Researcher: The target is a heavy-metal-associated domain-containing protein from Comamonadaceae, possibly just one domain of it.

Target: MKHPLTVTGMTCGHCEKSVTRTVLRWDPQAQVHIDRAHNRVDVDTDKDITPLLALIATEGYPTTQATA

Starting nanobody, numbered sequentially: EVQLVESGGGLVQPGGSLRLSCAASGFTFDNILAAWFRQAPGKEREGVSGIWLDDSDTYYADSVKGRFTISSDNAKNTVYLQMNSLRPEDTAVYYCARYPIVSSGGRTYILERYWGKGTLVTVSS

Folding the sequences together gives this model.
């Protein structure tokens, strides 16, 4: 299931890789698409997304679920 | 054409060891992660281990920690899974996967994962 997230604080390309690693450590079967210019991260996963929001925020990137 | 070829599977007795290899060719994109998955008959495919290709950080499923070791040889574009102390519940088809990544214009995304054809590991007396 695809979950659009609003993720702020991604100021460089290394930030995108960090968010990607955080998602894939949490669910290695997930698909990840990041649009840093629009503060958007789309995560496709079968797991409950709620723990992921906290994990990304803990890395320093405030995160909320977005609407499509 | 992108190809992932697994090898090293076979029949082994409980307590034995096998080393799986996954050779990759034809990628035109950087890969961020290489991983091993497995699927036993009648079960969903599950993650086994992965290695981050940029810094060699690794992870393991709890069921294989201490018994399996993932490694990479970037010069050969090959990833290995050393499986020790094998148990009957490790019986499965083992697949390698690669996670290609693209960064352009402030956008980063993972292309769809590329999967190998699988190699069968059977652990039985």
């Amino acid at each position: 299931m695809k979950h659009p997230l609003t993720v702020t604080g991604m100021t460089c390309g290394h930030c995108e890789k960090s968010v990607t690693r955080t998602v894939l450590r949490w669910d290695p079967q997930a698909q990840v698409h990041i649009d840093r210019a629009h503060n958007r991260v789309d995560v496709d996963t079968d797991k409950d997304i709620t723990p992921l929001l906290a994990l990304i925020a803990t890395e320093g990137y405030p995160t909320t679920q977005a609407t499509a | 054409e992108v190809q992932l070829v697994e090898s090293g599977g076979g029949l082994v007795q409980p307590g034995g060891s096998l080393r799986l290899s996954c050779a990759a060719s034809g990628f035109t994109f950087d890969n961020i992660l290489a991983a091993w998955f497995r699927q036993a008959p009648g079960k969903e495919r599950e993650g086994v281990s992965g290695i981050w290709l940029d810094d060699s950080d690794t992870y393991y499923a709890d069921s294989v920690k201490g018994r399996f070791t993932i490694s990479s040889d970037n010069a050969k574009n090959t990833v290995y899974l050393q499986m020790n102390s094998l148990r009957p519940e490790d019986t499965a088809v083992y697949y390698c996967a690669r996670y290609p990544i693209v960064s352009s214009g402030g956008r980063t995304y993972i292309l769809e994962r590329y999967w190998g054809k699988g190699t069968l590991v059977t652990v039985s007396s």

Where is the site?

Modeller: It spans the target's helical Glu16 to Arg25, a loop at Pro28 to Ala30, and the strand leading to Arg36. All structures and changes in binding here are computed, not measured.

Researcher: What is the expected effect of Leu33→Pro + Tyr109→Phe + Ile110→Phe in the binder?

Modeller: Essentially none. In the parent sequence, Leu33 rests on target Leu24, Tyr109 on His33, and Ile110 on Thr20 and Val32. The variant's pose is too uncertain to explain the tie.

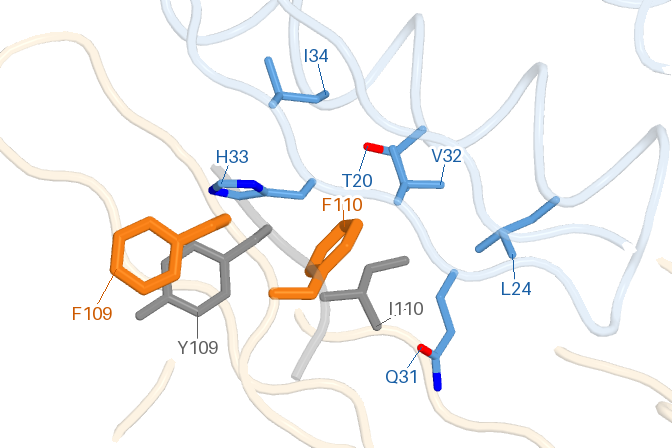
Ile110→Phe and Tyr109→Phe near target Val32 and His33, with old side chains gray, new ones orange and target residues blue. These views use one predicted model apiece and draw its polar contacts as dashes; the discussion ignores those that don't recur across predictions.

Researcher: Does Leu33→Tyr + Asp57→Pro + Tyr59→Arg bind more strongly or weakly?

Modeller: More weakly, by prediction. No reliable pose emerges, but proline cannot keep Asp57's salt bridges to target Arg21 and Arg25, and Arg59 adds positive charge nearby. Either could contribute.

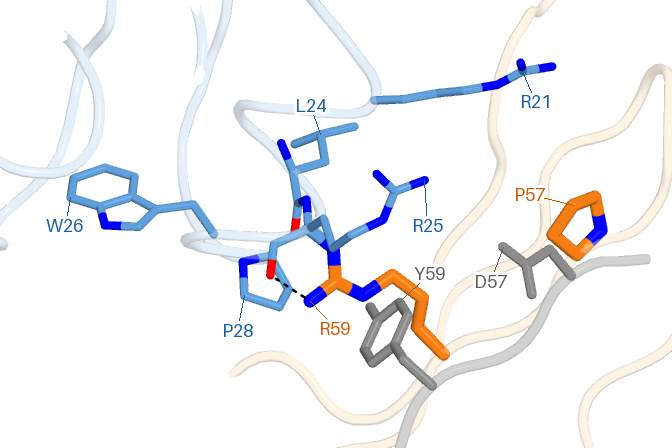
Tyr59→Arg and Asp57→Pro near target Arg21, Arg25 and Pro28.

Researcher: Would Leu111→Ile compromise the hold?

Modeller: Unlikely; the predicted hold stays about the same. Leu111 only grazes target Gln31, so a similar side chain may matter little, though its placement is uncertain.

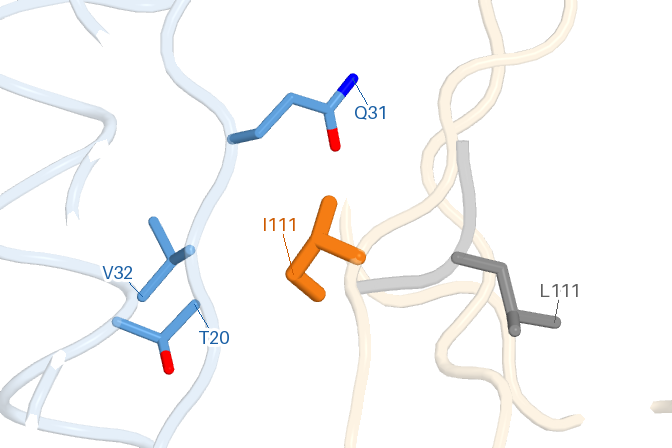
Leu111→Ile, laid onto the parent's pose, near target Gln31 and Val32.

Researcher: Is binding impaired by Gly106→Val?

Modeller: No, it is predicted to be preserved. Both residues just brush target Arg36 and Ala37. Elsewhere, packing on target Leu24 passes from Leu33 and Tyr99 to Tyr59. The parent sequence stays.

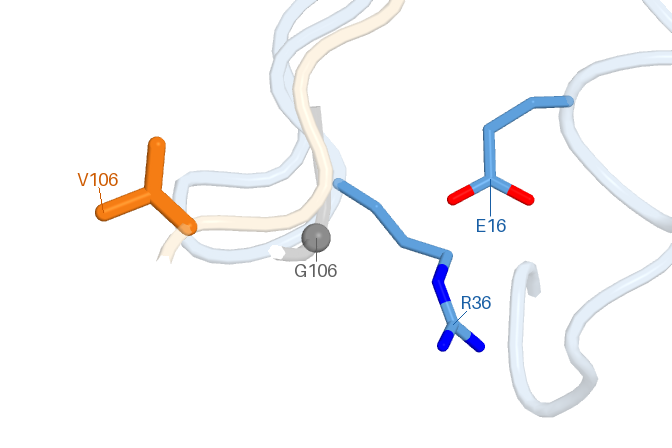
Gly106→Val near target Glu16 and Arg36.

Researcher: What should Ile32→Leu + Tyr59→Met + Tyr99→Ser do?

Modeller: It is expected to diminish binding. Tyr59 lies against target Pro28, while Tyr99 covers Leu24 and hydrogen-bonds to Pro28's backbone. Serine is probably too short for that, but the pose is unclear and no mutation is isolated.

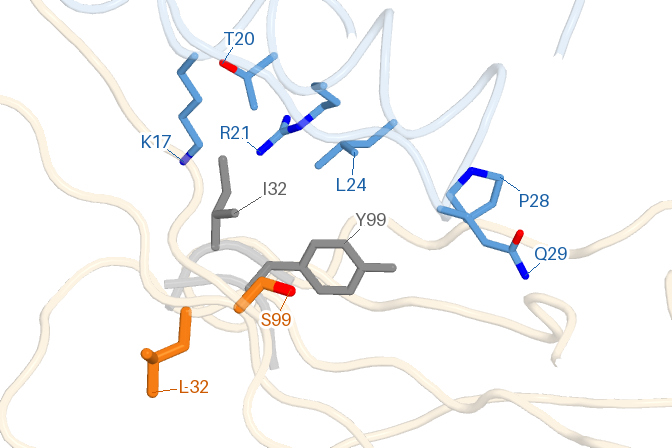
Tyr99→Ser and Ile32→Leu near target Thr20, Leu24 and Pro28.

Researcher: Is Leu33→Met stronger or weaker?

Modeller: Neither; it is modelled about on par. Methionine might replace leucine's hydrophobic contact with target Leu24, though no dependable pose shows this.

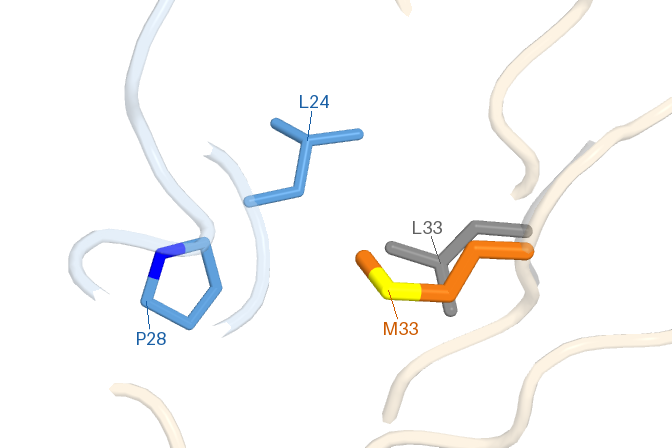
Leu33→Met near target Leu24 and Pro28.

Researcher: Would Asn31→Asp loosen the hold?

Modeller: Unlikely; the predicted hold tightens. Asn31 has no steady contact, whereas Asp31 lightly touches target Lys17, suggesting favorable charge attraction. Tyr59 also gains packing on target Arg25, and Arg113 a hydrogen bond to Ala30's backbone. This becomes the parent sequence.

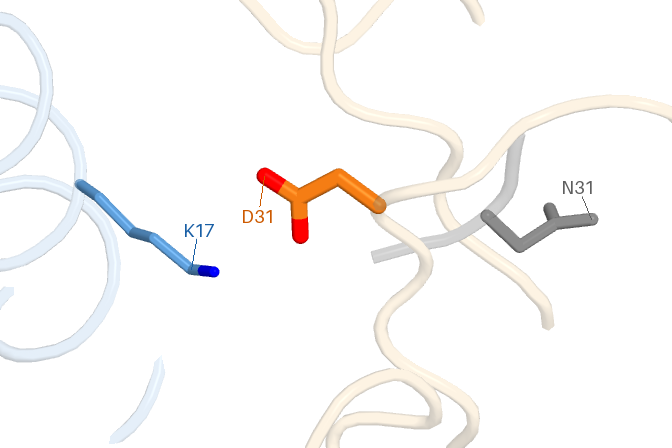
Asn31→Asp near target Lys17, with the old binder laid onto the new pose.

Researcher: Does Trp52→Gln + Gly106→Trp + Ile110→Phe impair binding?

Modeller: Yes, severely, in the prediction. In this parent, Trp52 packs against target Arg21 and Leu24, Gly106 bonds backbone to backbone with Arg36, and Ile110 contacts Leu24 and Val32. Lost aromatic packing or added bulk could be responsible; the variant cannot be placed reliably.

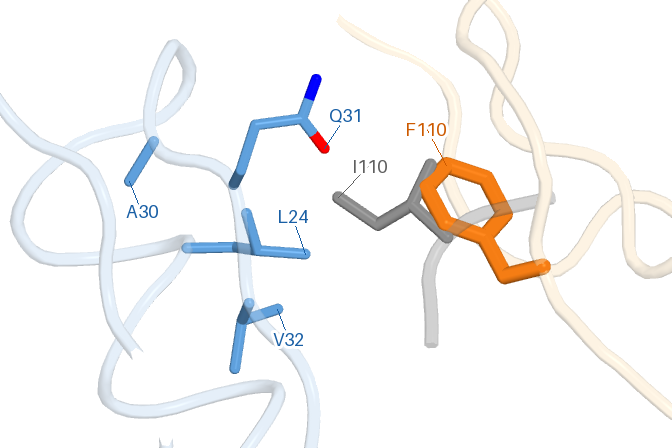
Ile110→Phe, laid onto the parent's pose, near target Leu24 and Val32.

Researcher: What do you expect from Asp31→Asn + Asp55→Ser + Gly106→Asn?

Modeller: Diminished binding is expected. It undoes the Asp31 gain and removes Asp55's salt bridge to target Arg21. Losing negative charge beside a basic helix is a plausible cause, with no trustworthy pose to check.

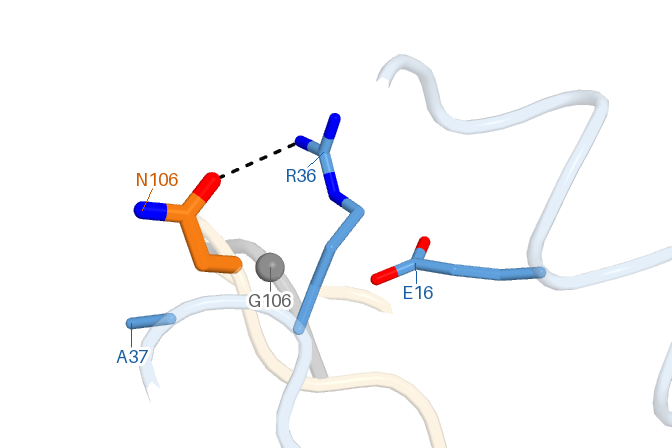
Gly106→Asn near target Glu16, Arg36 and Ala37.

Researcher: Is Asp54→Ser + Glu112→Arg + Arg113→Lys stronger or weaker?

Modeller: Far stronger, by prediction. Position 54 trades salt bridges with target Lys17 and Arg21 for a hydrogen bond to Arg21. Position 112 has no steady contact either way. Lys113 keeps the hydrogen bonds to the backbone of target Gln29 and Ala30 but sheds arginine's packing. These contacts don't explain so large a gain. This is the new parent sequence.

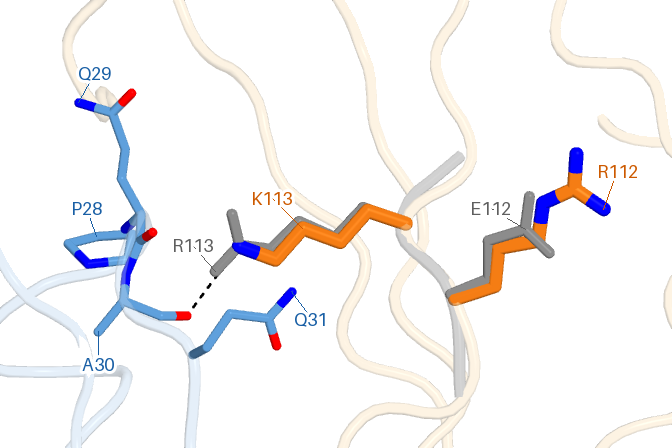
Arg113→Lys and Glu112→Arg near target Gln29, Ala30 and Gln31.

Researcher: Would Asp55→Tyr + Tyr99→Ile + Tyr109→Gln compromise the hold?

Modeller: Yes, the modelled hold is far weaker. Tyr55 leans on target Lys17 instead of pairing with Arg21. Ile99 still meets target Leu24 but has no hydroxyl for Pro28's backbone, and Phe37 and Arg45 lose target Gln29. These losses seem to outweigh Gln109's new hydrogen bond to target His33.

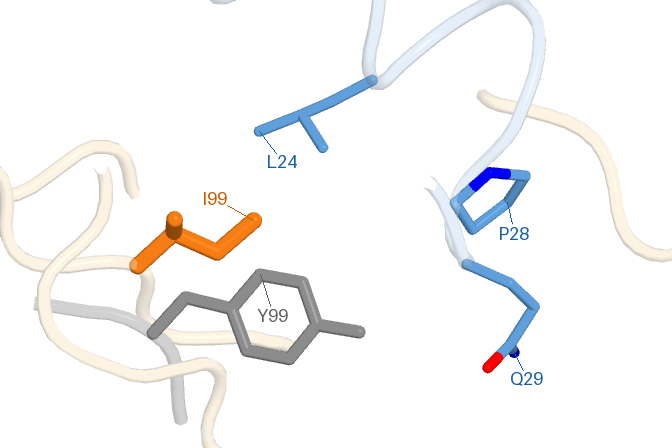
Tyr99→Ile near target Leu24, Pro28 and Gln29.

Researcher: Is binding impaired by Lys113→Arg alone?

Modeller: Yes, it is predicted to be. Arginine bonds to target Ala30's backbone but loses Gln29's, and Tyr99 slips off target Leu24. Lysine's compact tip may suit this loop better, which credits it with some of the earlier gain.

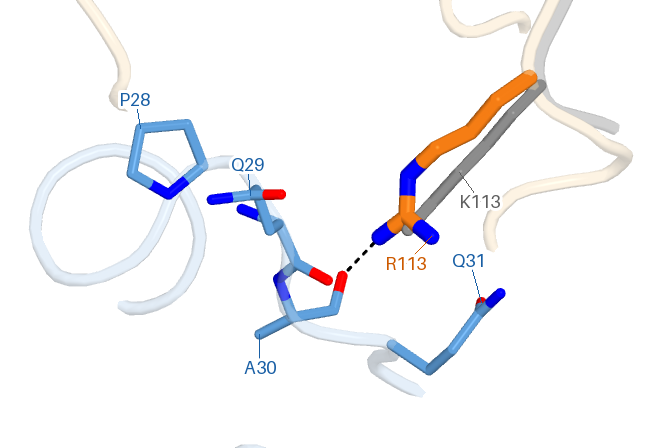
Lys113→Arg near target Gln29 and Ala30.

Researcher: What is the expected effect of Ser54→Gly + Arg112→Glu + Lys113→Arg?

Modeller: Greatly diminished binding is expected. Gly54 loses the hydrogen bond to target Arg21, and Glu112 makes no steady contact. Arg113 keeps both backbone bonds here, so their number cannot be the whole explanation for lysine's advantage. The drop exceeds that of Lys113→Arg alone, implicating position 54, 112 or both.

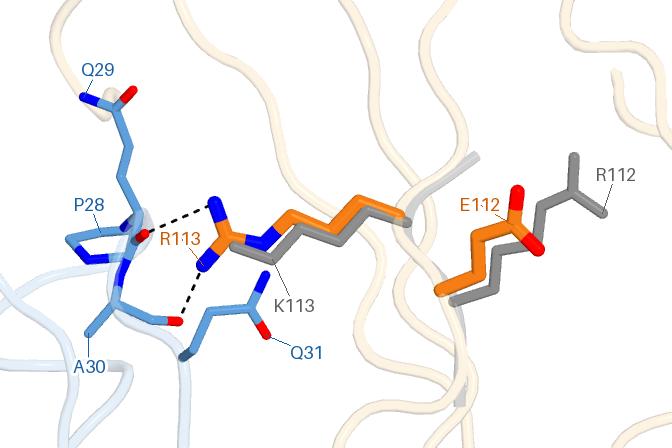
Lys113→Arg and Arg112→Glu near target Gln29, Ala30 and Gln31.

Researcher: Is Trp52→Phe stronger or weaker?

Modeller: Weaker, as modelled. Both rings lie against target Arg21, so no lost contact accounts for it. Tryptophan's broader, more electron-rich face may simply suit arginine better.

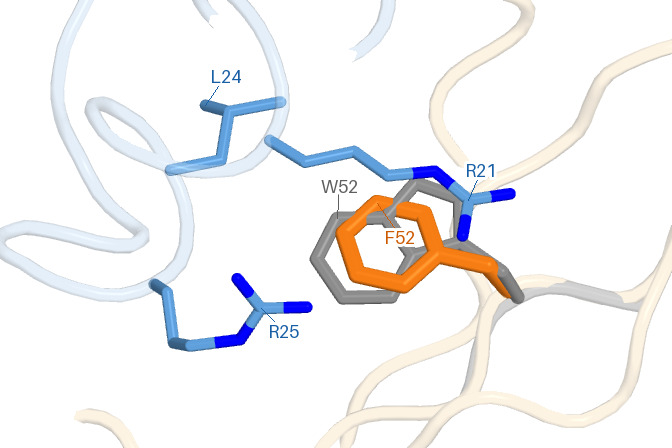
Trp52→Phe near target Arg21, Leu24 and Arg25.

Researcher: Would Leu33→Ser + Ser54→Thr + Tyr59→Trp weaken the hold?

Modeller: Yes, greatly, by prediction. Ser33 leaves target Leu24, Thr54 hydrogen-bonds to Lys17 instead of Arg21, and Trp59 keeps Arg25 but loses Pro28. Ile101 also leaves target Thr20. Lost hydrophobic packing is a likely contributor, despite new contacts from Trp52 and Asp55.

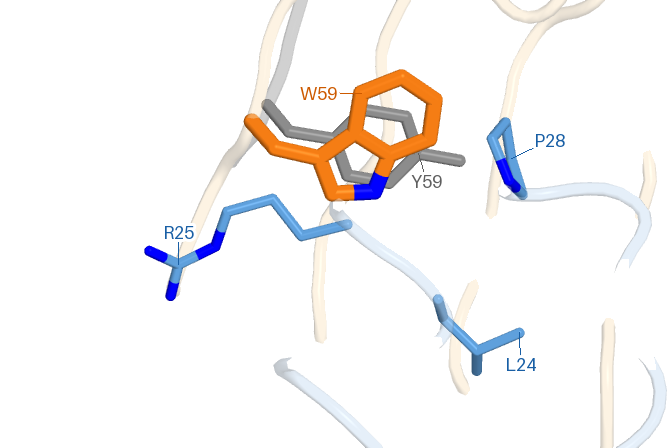
Tyr59→Trp near target Leu24, Arg25 and Pro28.

Researcher: Does Gly106→Glu impair binding?

Modeller: No, predicted binding is preserved. Glutamate keeps the backbone bond to target Arg36 and adds a salt bridge and packing there, while Ile101 loses target Thr20. An exposed ion pair may barely repay the cost of shedding water. The parent sequence stays.

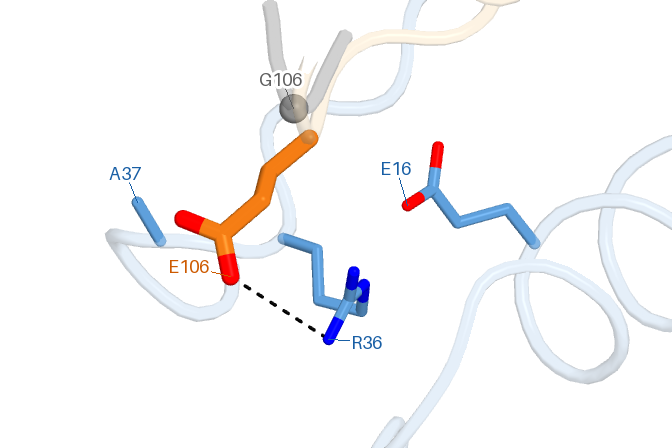
Gly106→Glu near target Glu16, Arg36 and Ala37.

Researcher: Which design is best overall?

Modeller: The one carrying Asn31→Asp + Asp54→Ser + Glu112→Arg + Arg113→Lys. It is predicted to bind far better than the start, with moderate confidence in its interface.

Final sequence: EVQLVESGGGLVQPGGSLRLSCAASGFTFDDILAAWFRQAPGKEREGVSGIWLSDSDTYYADSVKGRFTISSDNAKNTVYLQMNSLRPEDTAVYYCARYPIVSSGGRTYILRKYWGKGTLVTVSS

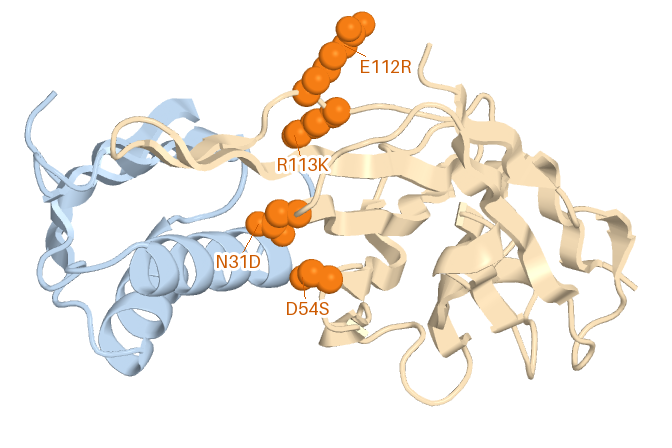
The whole final complex, target pale blue and binder pale orange, with side chains that differ from the start as orange spheres.

Researcher: What does this target want from a binder?

Modeller: The predictions favor acidic residues at binder positions 31, 55 and 57, facing the target's basic helix, with serine at 54 and tryptophan at 52 against its Arg21. Leu33, Tyr59, Tyr99 and Ile110 supply hydrophobic cover around target Leu24 and Pro28, while Thr108 pairs with the backbone of target Ile34. Lysine is preferred at 113, for the backbone of target Gln29 and Ala30.

Single mutations support Asp31, Trp52 and Lys113; the other preferences rest on contacts or combined changes. The predictions argue against shrinking Trp52 or restoring Arg113 and, less directly, against removing those acids or replacing Tyr59 and Tyr99. Extra contacts alone, as at position 106, bring no predicted gain.